Designing a nanobody against a DUF6156 family protein

The target is a DUF6156 family protein from Gammaproteobacteria.

Target sequence: MNQEPSLIRRHFVSYSGIKLPLKLVNELTEDGLHNRNTFYRGYFDDQDRLLICQKIVYGEVESEHRYRYDDSGALRHVLIIEDDEERELEF

Starting nanobody, numbered sequentially along the chain: EVQLVESGGGVVQPGGSLRLSCVASRINSREFVNAWYRQTPGNQRDWLATILSPFLEFYADSVKGRFTVSRDNAKNTVYLQMNSLRPEDTALYYCRDVKRDYWGQGTLVTVSS

Modelled complex:
């Protein structure tokens, strides 16, 4: 039985490192979002892999990444959405 | 606020094709995660397809191989291409932005001879 893919939304203060996919760190509760100008919103699948990563600045999406992984869990594609443009990275 | 408007529904014979459109306002089509659903009277909405990116699309088994989602960013529009239509595909079809949980009002597809 095919089911609609899960997109589990979580919020974070920042990310660590310089690699993709971004490793989001310091998870926030909904209450922890109060008065924050900048934070990250991540959408995860049911295997806890990050599918969509948004940087939120003053309530707006400043940039967004969308990730595709192969069956082994290796990152294969990134769609970067920023400034009304799209860029793709392949691995 | 984001508004989604579906169009392209109509009457078509079995085996025929239709392309549904979903136009978004106040958001670029690049930015939303499009999903399509359908509903018949008395039933819950059935999920059909989701497009996360040009390289990551998901389809329900009932429509896989017959329906294709796509996006045309220049027209700020996402599409559901429906081929090999069957009478059981008769339904009200909805477009949704999954991230923001916005829904269109639906477009009716009737498959009959």
């Amino acid at each position: 039985m095919n089911q609609e893919p899960s997109l589990i939304r979580r919020h974070f203060v920042s990310y660590s490192g310089i690699k993709l996919p971004l490793k989001l760190v310091n998870e926030l509760t909904e209450d922890g979002l109060h008065n924050r100008n900048t934070f990250y919103r991540g959408y995860f699948d049911d295997q806890d892999r990050l599918l969509i990563c948004q940087k939120i600045v003053y309530g707006e999406v400043e940039s967004e990444h969308r990730y595709r992984y192969d069956d082994s869990g290796a990152l294969r594609h990134v769609l970067i959405i920023e400034d009304d443009e799209e860029r793709e990275l392949e691995f | 606020e984001v508004q989604l408007v579906e169009s392209g529904g109509g009457v078509v014979q079995p085996g025929g094709s239709l392309r549904l459109s979903c136009v978004a306002s106040r958001i670029n089509s690049r930015e939303f995660v499009n999903a399509w659903y359908r509903q018949t009277p008395g039933n819950q909405r059935d999920w059909l397809a989701t497009i996360l990116s040009p390289f990551l699309e998901f389809y329900a088994d009932s429509v896989k191989g017959r329906f294709t989602v796509s996006r045309d960013n220049a027209k700020n529009t996402v599409y559901l291409q429906m081929n090999s239509l069957r009478p059981e595909d008769t339904a009200l079809y909805y477009c949704r932005d999954v991230k923001r949980d916005y829904w269109g009002q639906g477009t009716l597809v009737t498959v009959s001879s």

All structures here are computed, and every gain, loss or tie in binding is a prediction rather than a measurement.

1. Would the F58->Y variant be expected to bind less well than the starting design? No, it is predicted to bind better. In the binder's CDR2, F58 rests against target P5. Tyrosine keeps that ring contact and also reaches target M1, so the gain may come from covering more of the target's N-terminal loop. This candidate becomes the current lead.

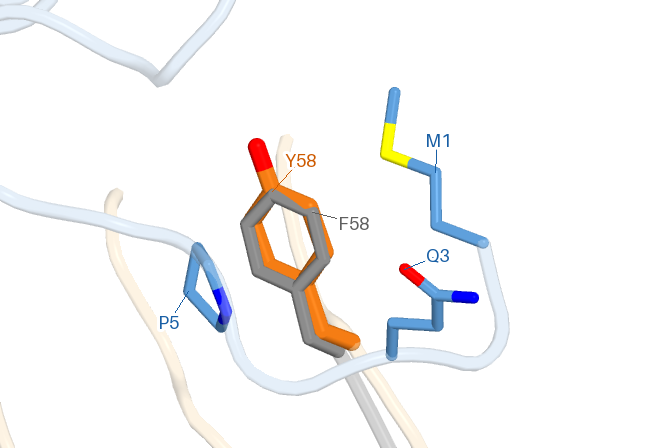
F58->Y near target M1, Q3 and P5, with the old side chain gray, the new one orange and target residues blue. Dashes in these pictures mark polar contacts in a single prediction; only those that persist from model to model count as bonds in the text.

2. Should L52->A go into the affinity-maturation round? No; it is predicted to undermine binding severely. The binder's L52, in CDR2, lies against target I52 and hydrogen-bonds through its backbone to target R66. With alanine, no reliable bound arrangement emerges, so there are no new contacts to compare. A methyl group is probably too small to fill this hydrophobic spot.

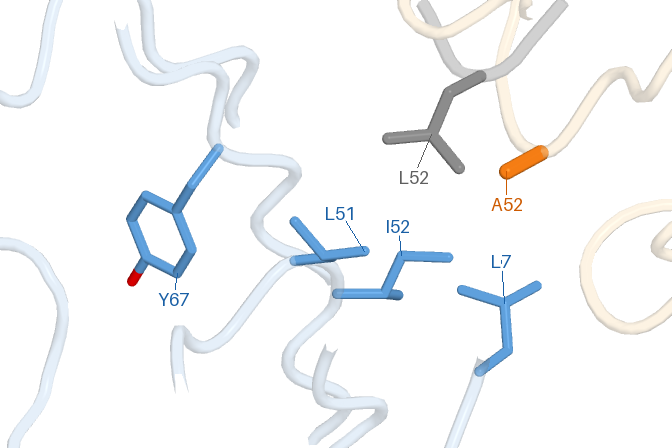
L52->A with target L7, L51, I52 and Y67.

3. Is complex formation predicted to be favored or disfavored by L56->I? Strongly disfavored. L56 in CDR2 touches target M1 and R68, whereas isoleucine keeps only R68. The neighboring binder F55 also loses target V78 and L79, and framework W47 loses target N2. The two side chains are equal in size, so branching closer to the backbone may be what unsettles the fit.

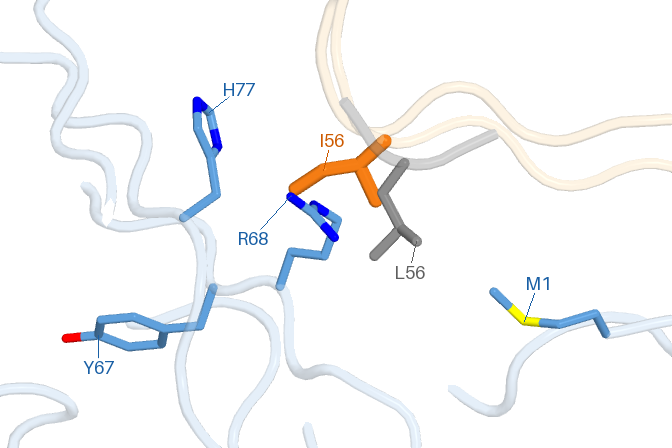
L56->I with target M1, Y67, R68 and H77.

4. Which better describes the modelled K99->L variant: a stronger binder than the current lead, or a weaker one? A stronger binder. K99 in CDR3 touches target Y43 and forms a salt bridge with target E64, but its positive charge sits close to target R66. Leucine gives up the bridge, removes the repulsion and nestles against target Y43 and I52. Nonpolar contact appears to be worth more here than the charge pair, and the swap joins the current lead.

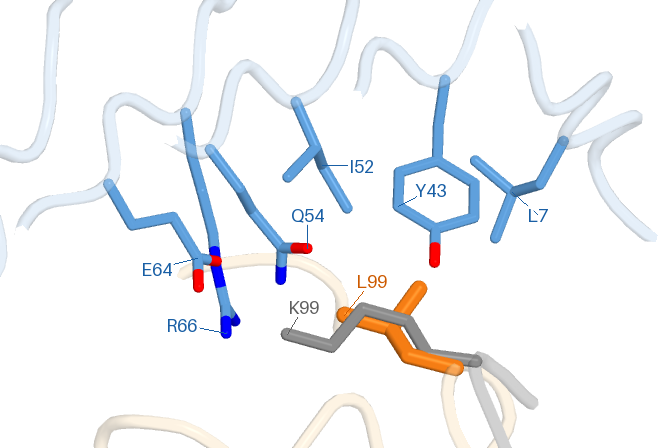
K99->L with target L7, Y43, I52, Q54, E64 and R66.

5. Does L56->Y reduce predicted binding? Yes, it does. Like isoleucine, tyrosine holds on to target R68 but not M1, and binder F55 again comes away from target V78 and L79. Binder L52 also loses its side contact with target R66. The repeated pattern suggests that leucine's shape helps seat F55, so L56 stays.

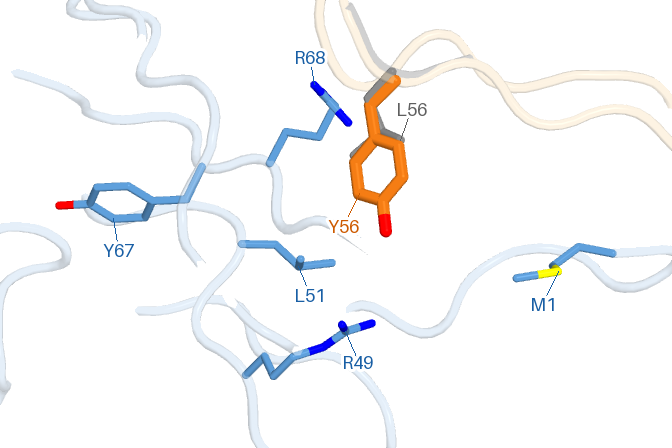
L56->Y with target M1, R49, L51, Y67 and R68.

6. Would the F55->R variant be expected to bind less well than the current lead? Yes, less well. F55 in CDR2 spreads across target R68, H77, V78, L79 and E88. Arginine still touches H77 and forms salt bridges with target E88 and E90, but loses the rest of the patch. Charge pairs exposed to water often yield little, and these apparently cannot replace the broad ring contact.

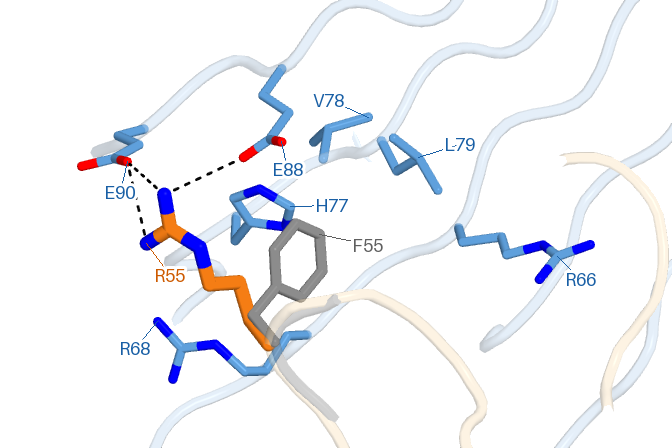
F55->R with target R66, R68, H77, V78, L79, E88 and E90.

7. Should E31->L go into the affinity-maturation round? It is optional; predicted binding seems unaffected. E31 in CDR1 makes a backbone hydrogen bond to target R66, with its acid near the similarly charged target D84. Leucine keeps the bond, removes the repulsion and touches target V61, E64 and I81, while binder L52 loses its side contact with R66. These apparent gains bring no net benefit, and the current lead keeps E31.

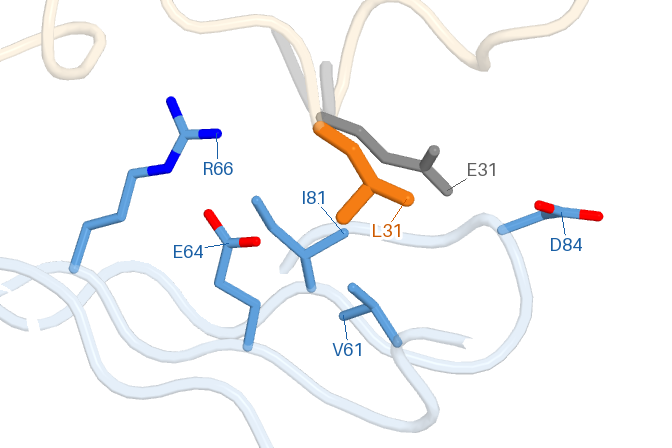
E31->L with target V61, E64, R66, I81 and D84.

8. Is complex formation predicted to be favored or disfavored by V33->W? Heavily disfavored. The binder's V33, in CDR1, only grazes target I52 and R66. Tryptophan reaches target L7, Y43 and I52, but binder E31 loses its backbone bond to target R66, and binder R30 no longer rests against target D84. The bulky ring probably makes room for itself by displacing the rest of the loop.

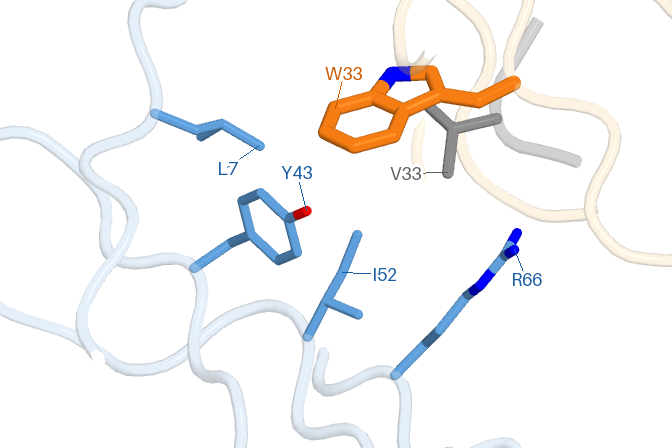
V33->W with target L7, Y43, I52 and R66.

9. Which better describes the modelled E31->D variant: a stronger binder than the current lead, or a weaker one? Neither; it binds about equally. The shorter acid preserves the backbone bond to target R66 and no longer crowds target D84, and binder P54 picks up target L79. With glutamate, leucine and aspartate all comparable, position 31 seems to contribute mainly through its backbone. The swap is not carried forward.

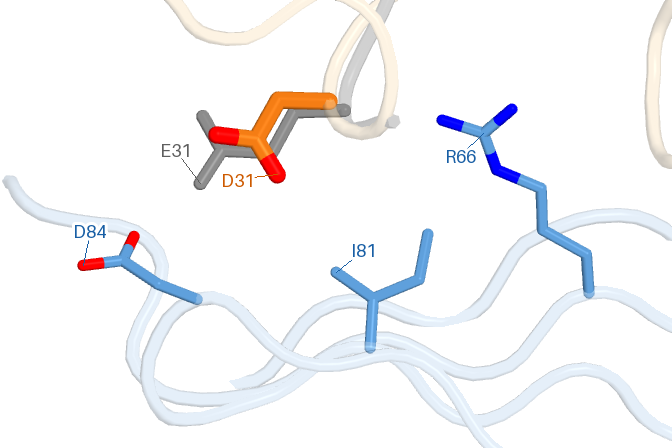
E31->D with target R66, I81 and D84.

10. Does L99->D reduce predicted binding? Yes, sharply. Aspartate trades leucine's nonpolar contacts with target Y43 and I52 for salt bridges to target R9 and R41 and a hydrogen bond to Y43. The binder shifts on the target, and its N28 and R30 lose their hold on target D84. The new polar bonds seem a poor exchange for the hydrophobic contact and the original placement.

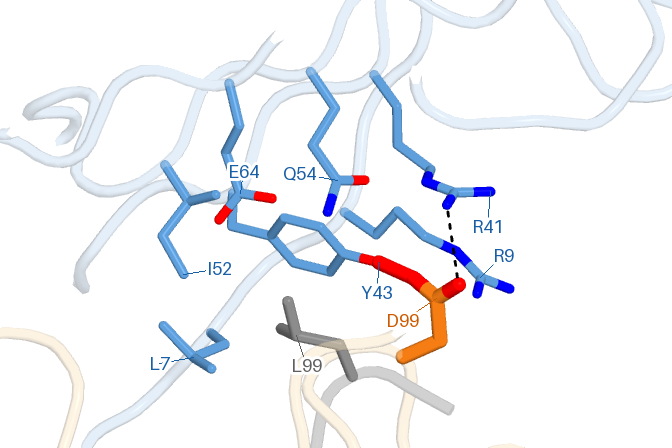
L99->D with target L7, R9, R41, Y43, I52, Q54 and E64.

11. Would the L99->Q variant be expected to bind less well than the current lead? Yes, far less well. Glutamine stays against target Y43 but loses target I52. New contacts elsewhere, from binder V33 and V98 to target L7 and from binder L52 to target L51, do not compensate. Since glutamine is neutral, simply avoiding charge is not enough: this site appears to need a nonpolar side chain that reaches target I52.

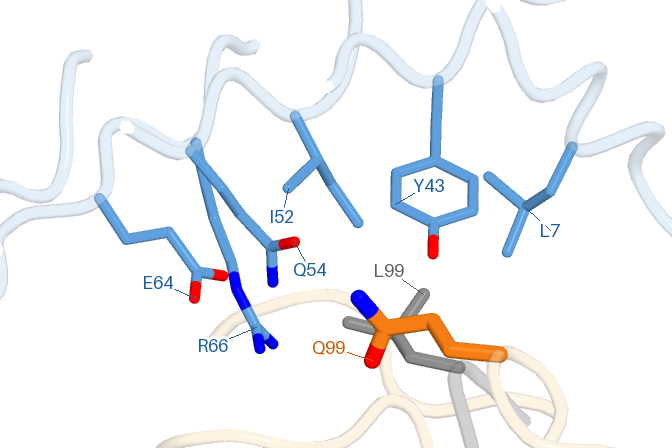
L99->Q with target L7, Y43, I52, Q54, E64 and R66.

12. Should F55->L go into the affinity-maturation round? No; it is predicted to weaken binding. Of the patch that phenylalanine covers, leucine touches only target H77, letting go of R68, V78, L79 and E88. As with arginine here, binder L52 gains target L7 and loses its side contact with target R66. Hydrophobicity alone seems insufficient, and the wide, flat ring is probably what matters.

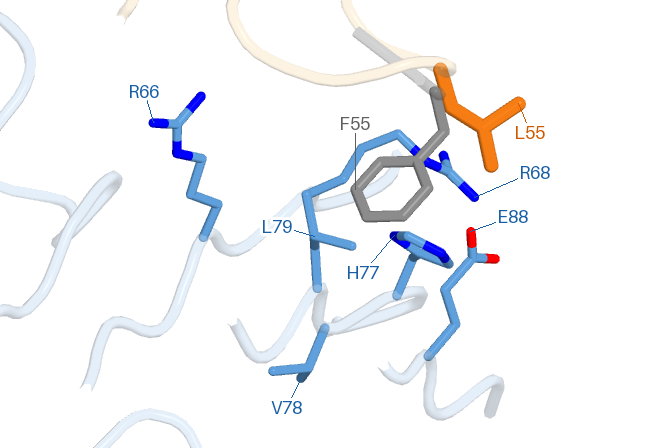
F55->L with target R66, R68, H77, V78, L79 and E88.

13. Is complex formation predicted to be favored or disfavored by T50->H? Disfavored. T50 in CDR2 sits against target P5, and histidine adds target E4. Framework W47 and D61 also gain contacts with target M1, but binder L52 no longer leans on target R66, and binder L56 loses target R68. The larger side chain may tip the binder toward the target's N-terminus at the expense of CDR2's grip on the strands.

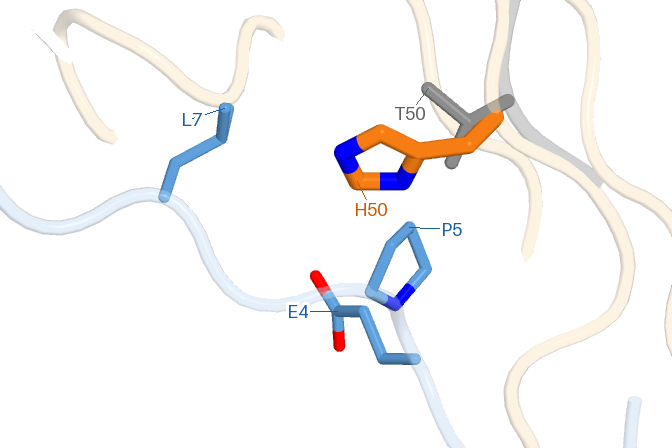
T50->H with target E4, P5 and L7.

14. Which better describes the modelled V33->P variant: a stronger binder than the current lead, or a weaker one? A weaker one. Proline presses on target R66, which valine only brushes, and binder L52 and V98 gain target L7. However, binder N28 loses its hydrogen bond to target D84, and binder R30 loses target E86. Proline restricts the backbone, so like tryptophan it may disturb how CDR1 lies.

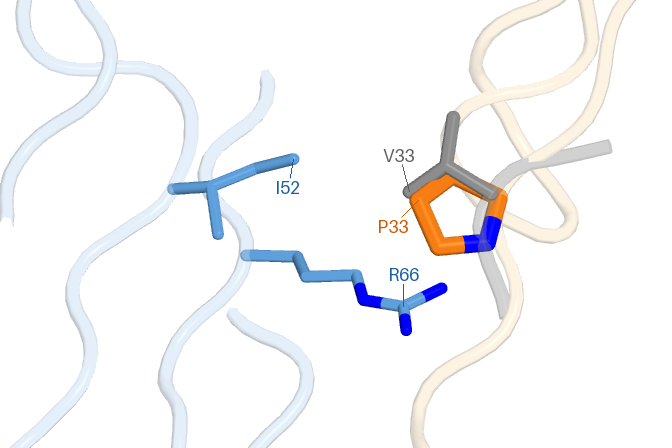
V33->P with target I52 and R66.

15. Does R30->N reduce predicted binding? No, binding holds. R30 in CDR1 lies along target I81, D84 and E86 and hydrogen-bonds to the backbone of D84. Asparagine instead bonds to target E86 and, through its own backbone, to target R66. One set of contacts seems to stand in for the other, so a positive charge looks dispensable despite the acidic surroundings. The current lead keeps R30.

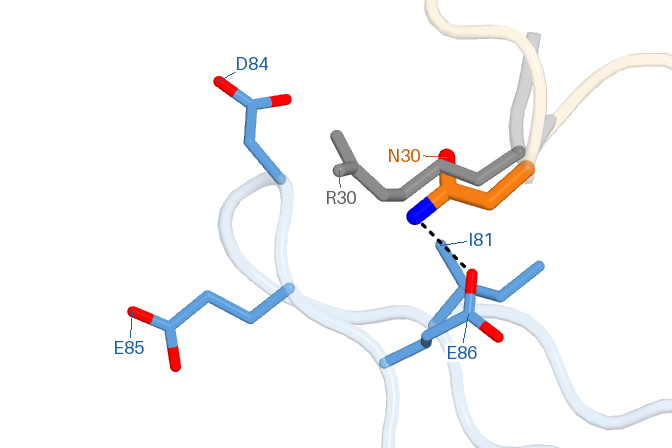
R30->N with target I81, D84, E85 and E86.

16. Would the N28->S variant be expected to bind less well than the current lead? No, about as well. N28 in CDR1 hydrogen-bonds to target D84, which the shorter serine hardly reaches, while binder R30 gains target E85. The lost bond is either worth little alone or offset by that new contact. N28 is retained.

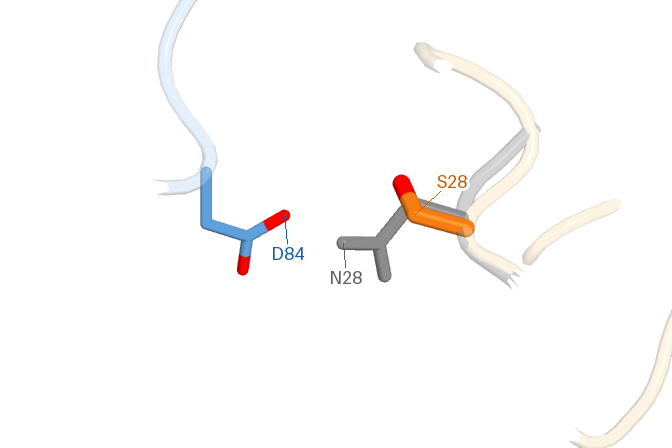
N28->S with target D84.

17. Should L52->I go into the affinity-maturation round? Yes; it is predicted to boost binding. Isoleucine keeps the contact with target I52 and the backbone bond to target R66, while dropping leucine's side contact with R66. The contacts do not explain the gain, though a side chain branched near the backbone may fit or steady this stretch of CDR2 better. The swap enters the current lead.

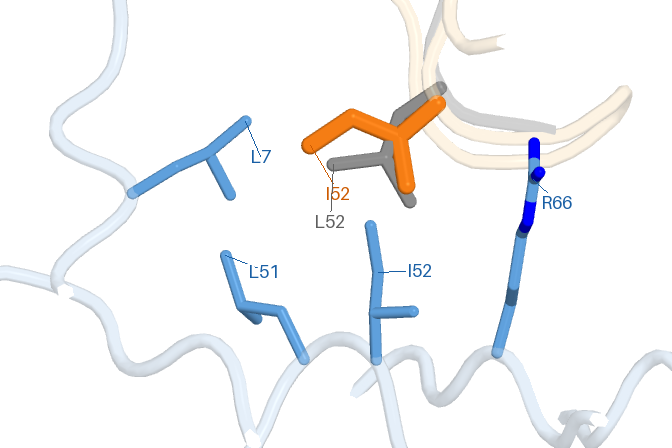
L52->I with target L7, L51, I52 and R66.

18. Is complex formation predicted to be favored or disfavored by S53->F? Disfavored. S53 in CDR2 just skims target R66 and L79. Phenylalanine makes a backbone bond to R66 but finds no close contact for its ring. Binder I52 now leans on R66 yet loses its own backbone bond there, and binder R30 slips from its position against target D84. The extra bulk seems to rearrange contacts without improving them, so S53 stays.

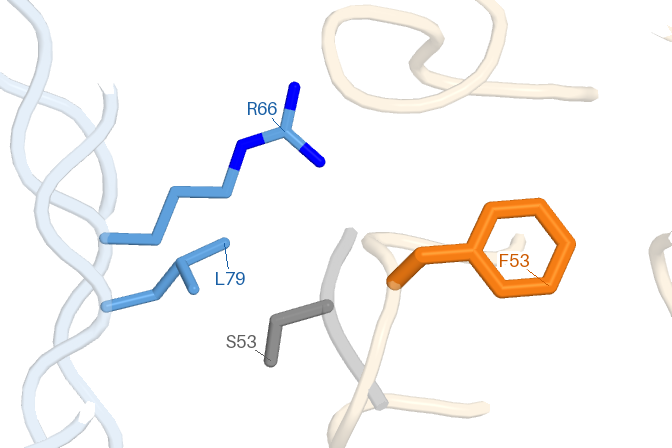
S53->F with target R66 and L79.

The best design overall carries F58->Y + K99->L + L52->I. It is predicted to bind far better than the starting nanobody, and its interface is modelled with confidence.

Final sequence: EVQLVESGGGVVQPGGSLRLSCVASRINSREFVNAWYRQTPGNQRDWLATIISPFLEYYADSVKGRFTVSRDNAKNTVYLQMNSLRPEDTALYYCRDVLRDYWGQGTLVTVSS

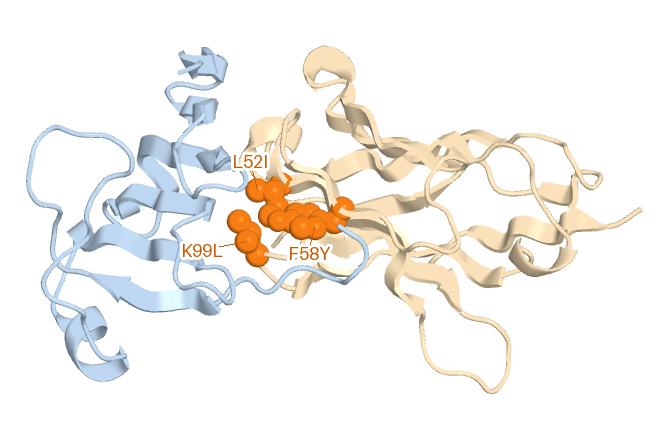
The final complex, with the target pale blue, the binder pale orange and the side chains that differ from the start as orange spheres.

The predictions favor a binder that covers the target's nonpolar patches with closely fitting side chains. Target I52 is central, met by isoleucine at binder position 52 and by leucine at 99, which also touches target Y43. Position 55 favors phenylalanine across target R68, H77, V78, L79 and E88, apparently supported by leucine at 56. At the target's N-terminal loop, tyrosine at 58 covers M1 and P5, with a compact threonine at 50.

Binder positions 31 and 52 make backbone bonds to target R66 that look worth preserving, while the side chains at 28, 30 and 31 tolerate the swaps tried. Binder Y37, W47, D61 and R96 also engage the N-terminal loop, and binder R71 and N73 meet target E86, but their importance is untested.

The predictions argue against shrinking position 52, placing polar or charged groups at 99, replacing the ring at 55, reshaping 56, adding bulk at 33, 50 or 53, and putting proline at 33. Above all, they disfavor giving up well-fitted hydrophobic contact for new salt bridges.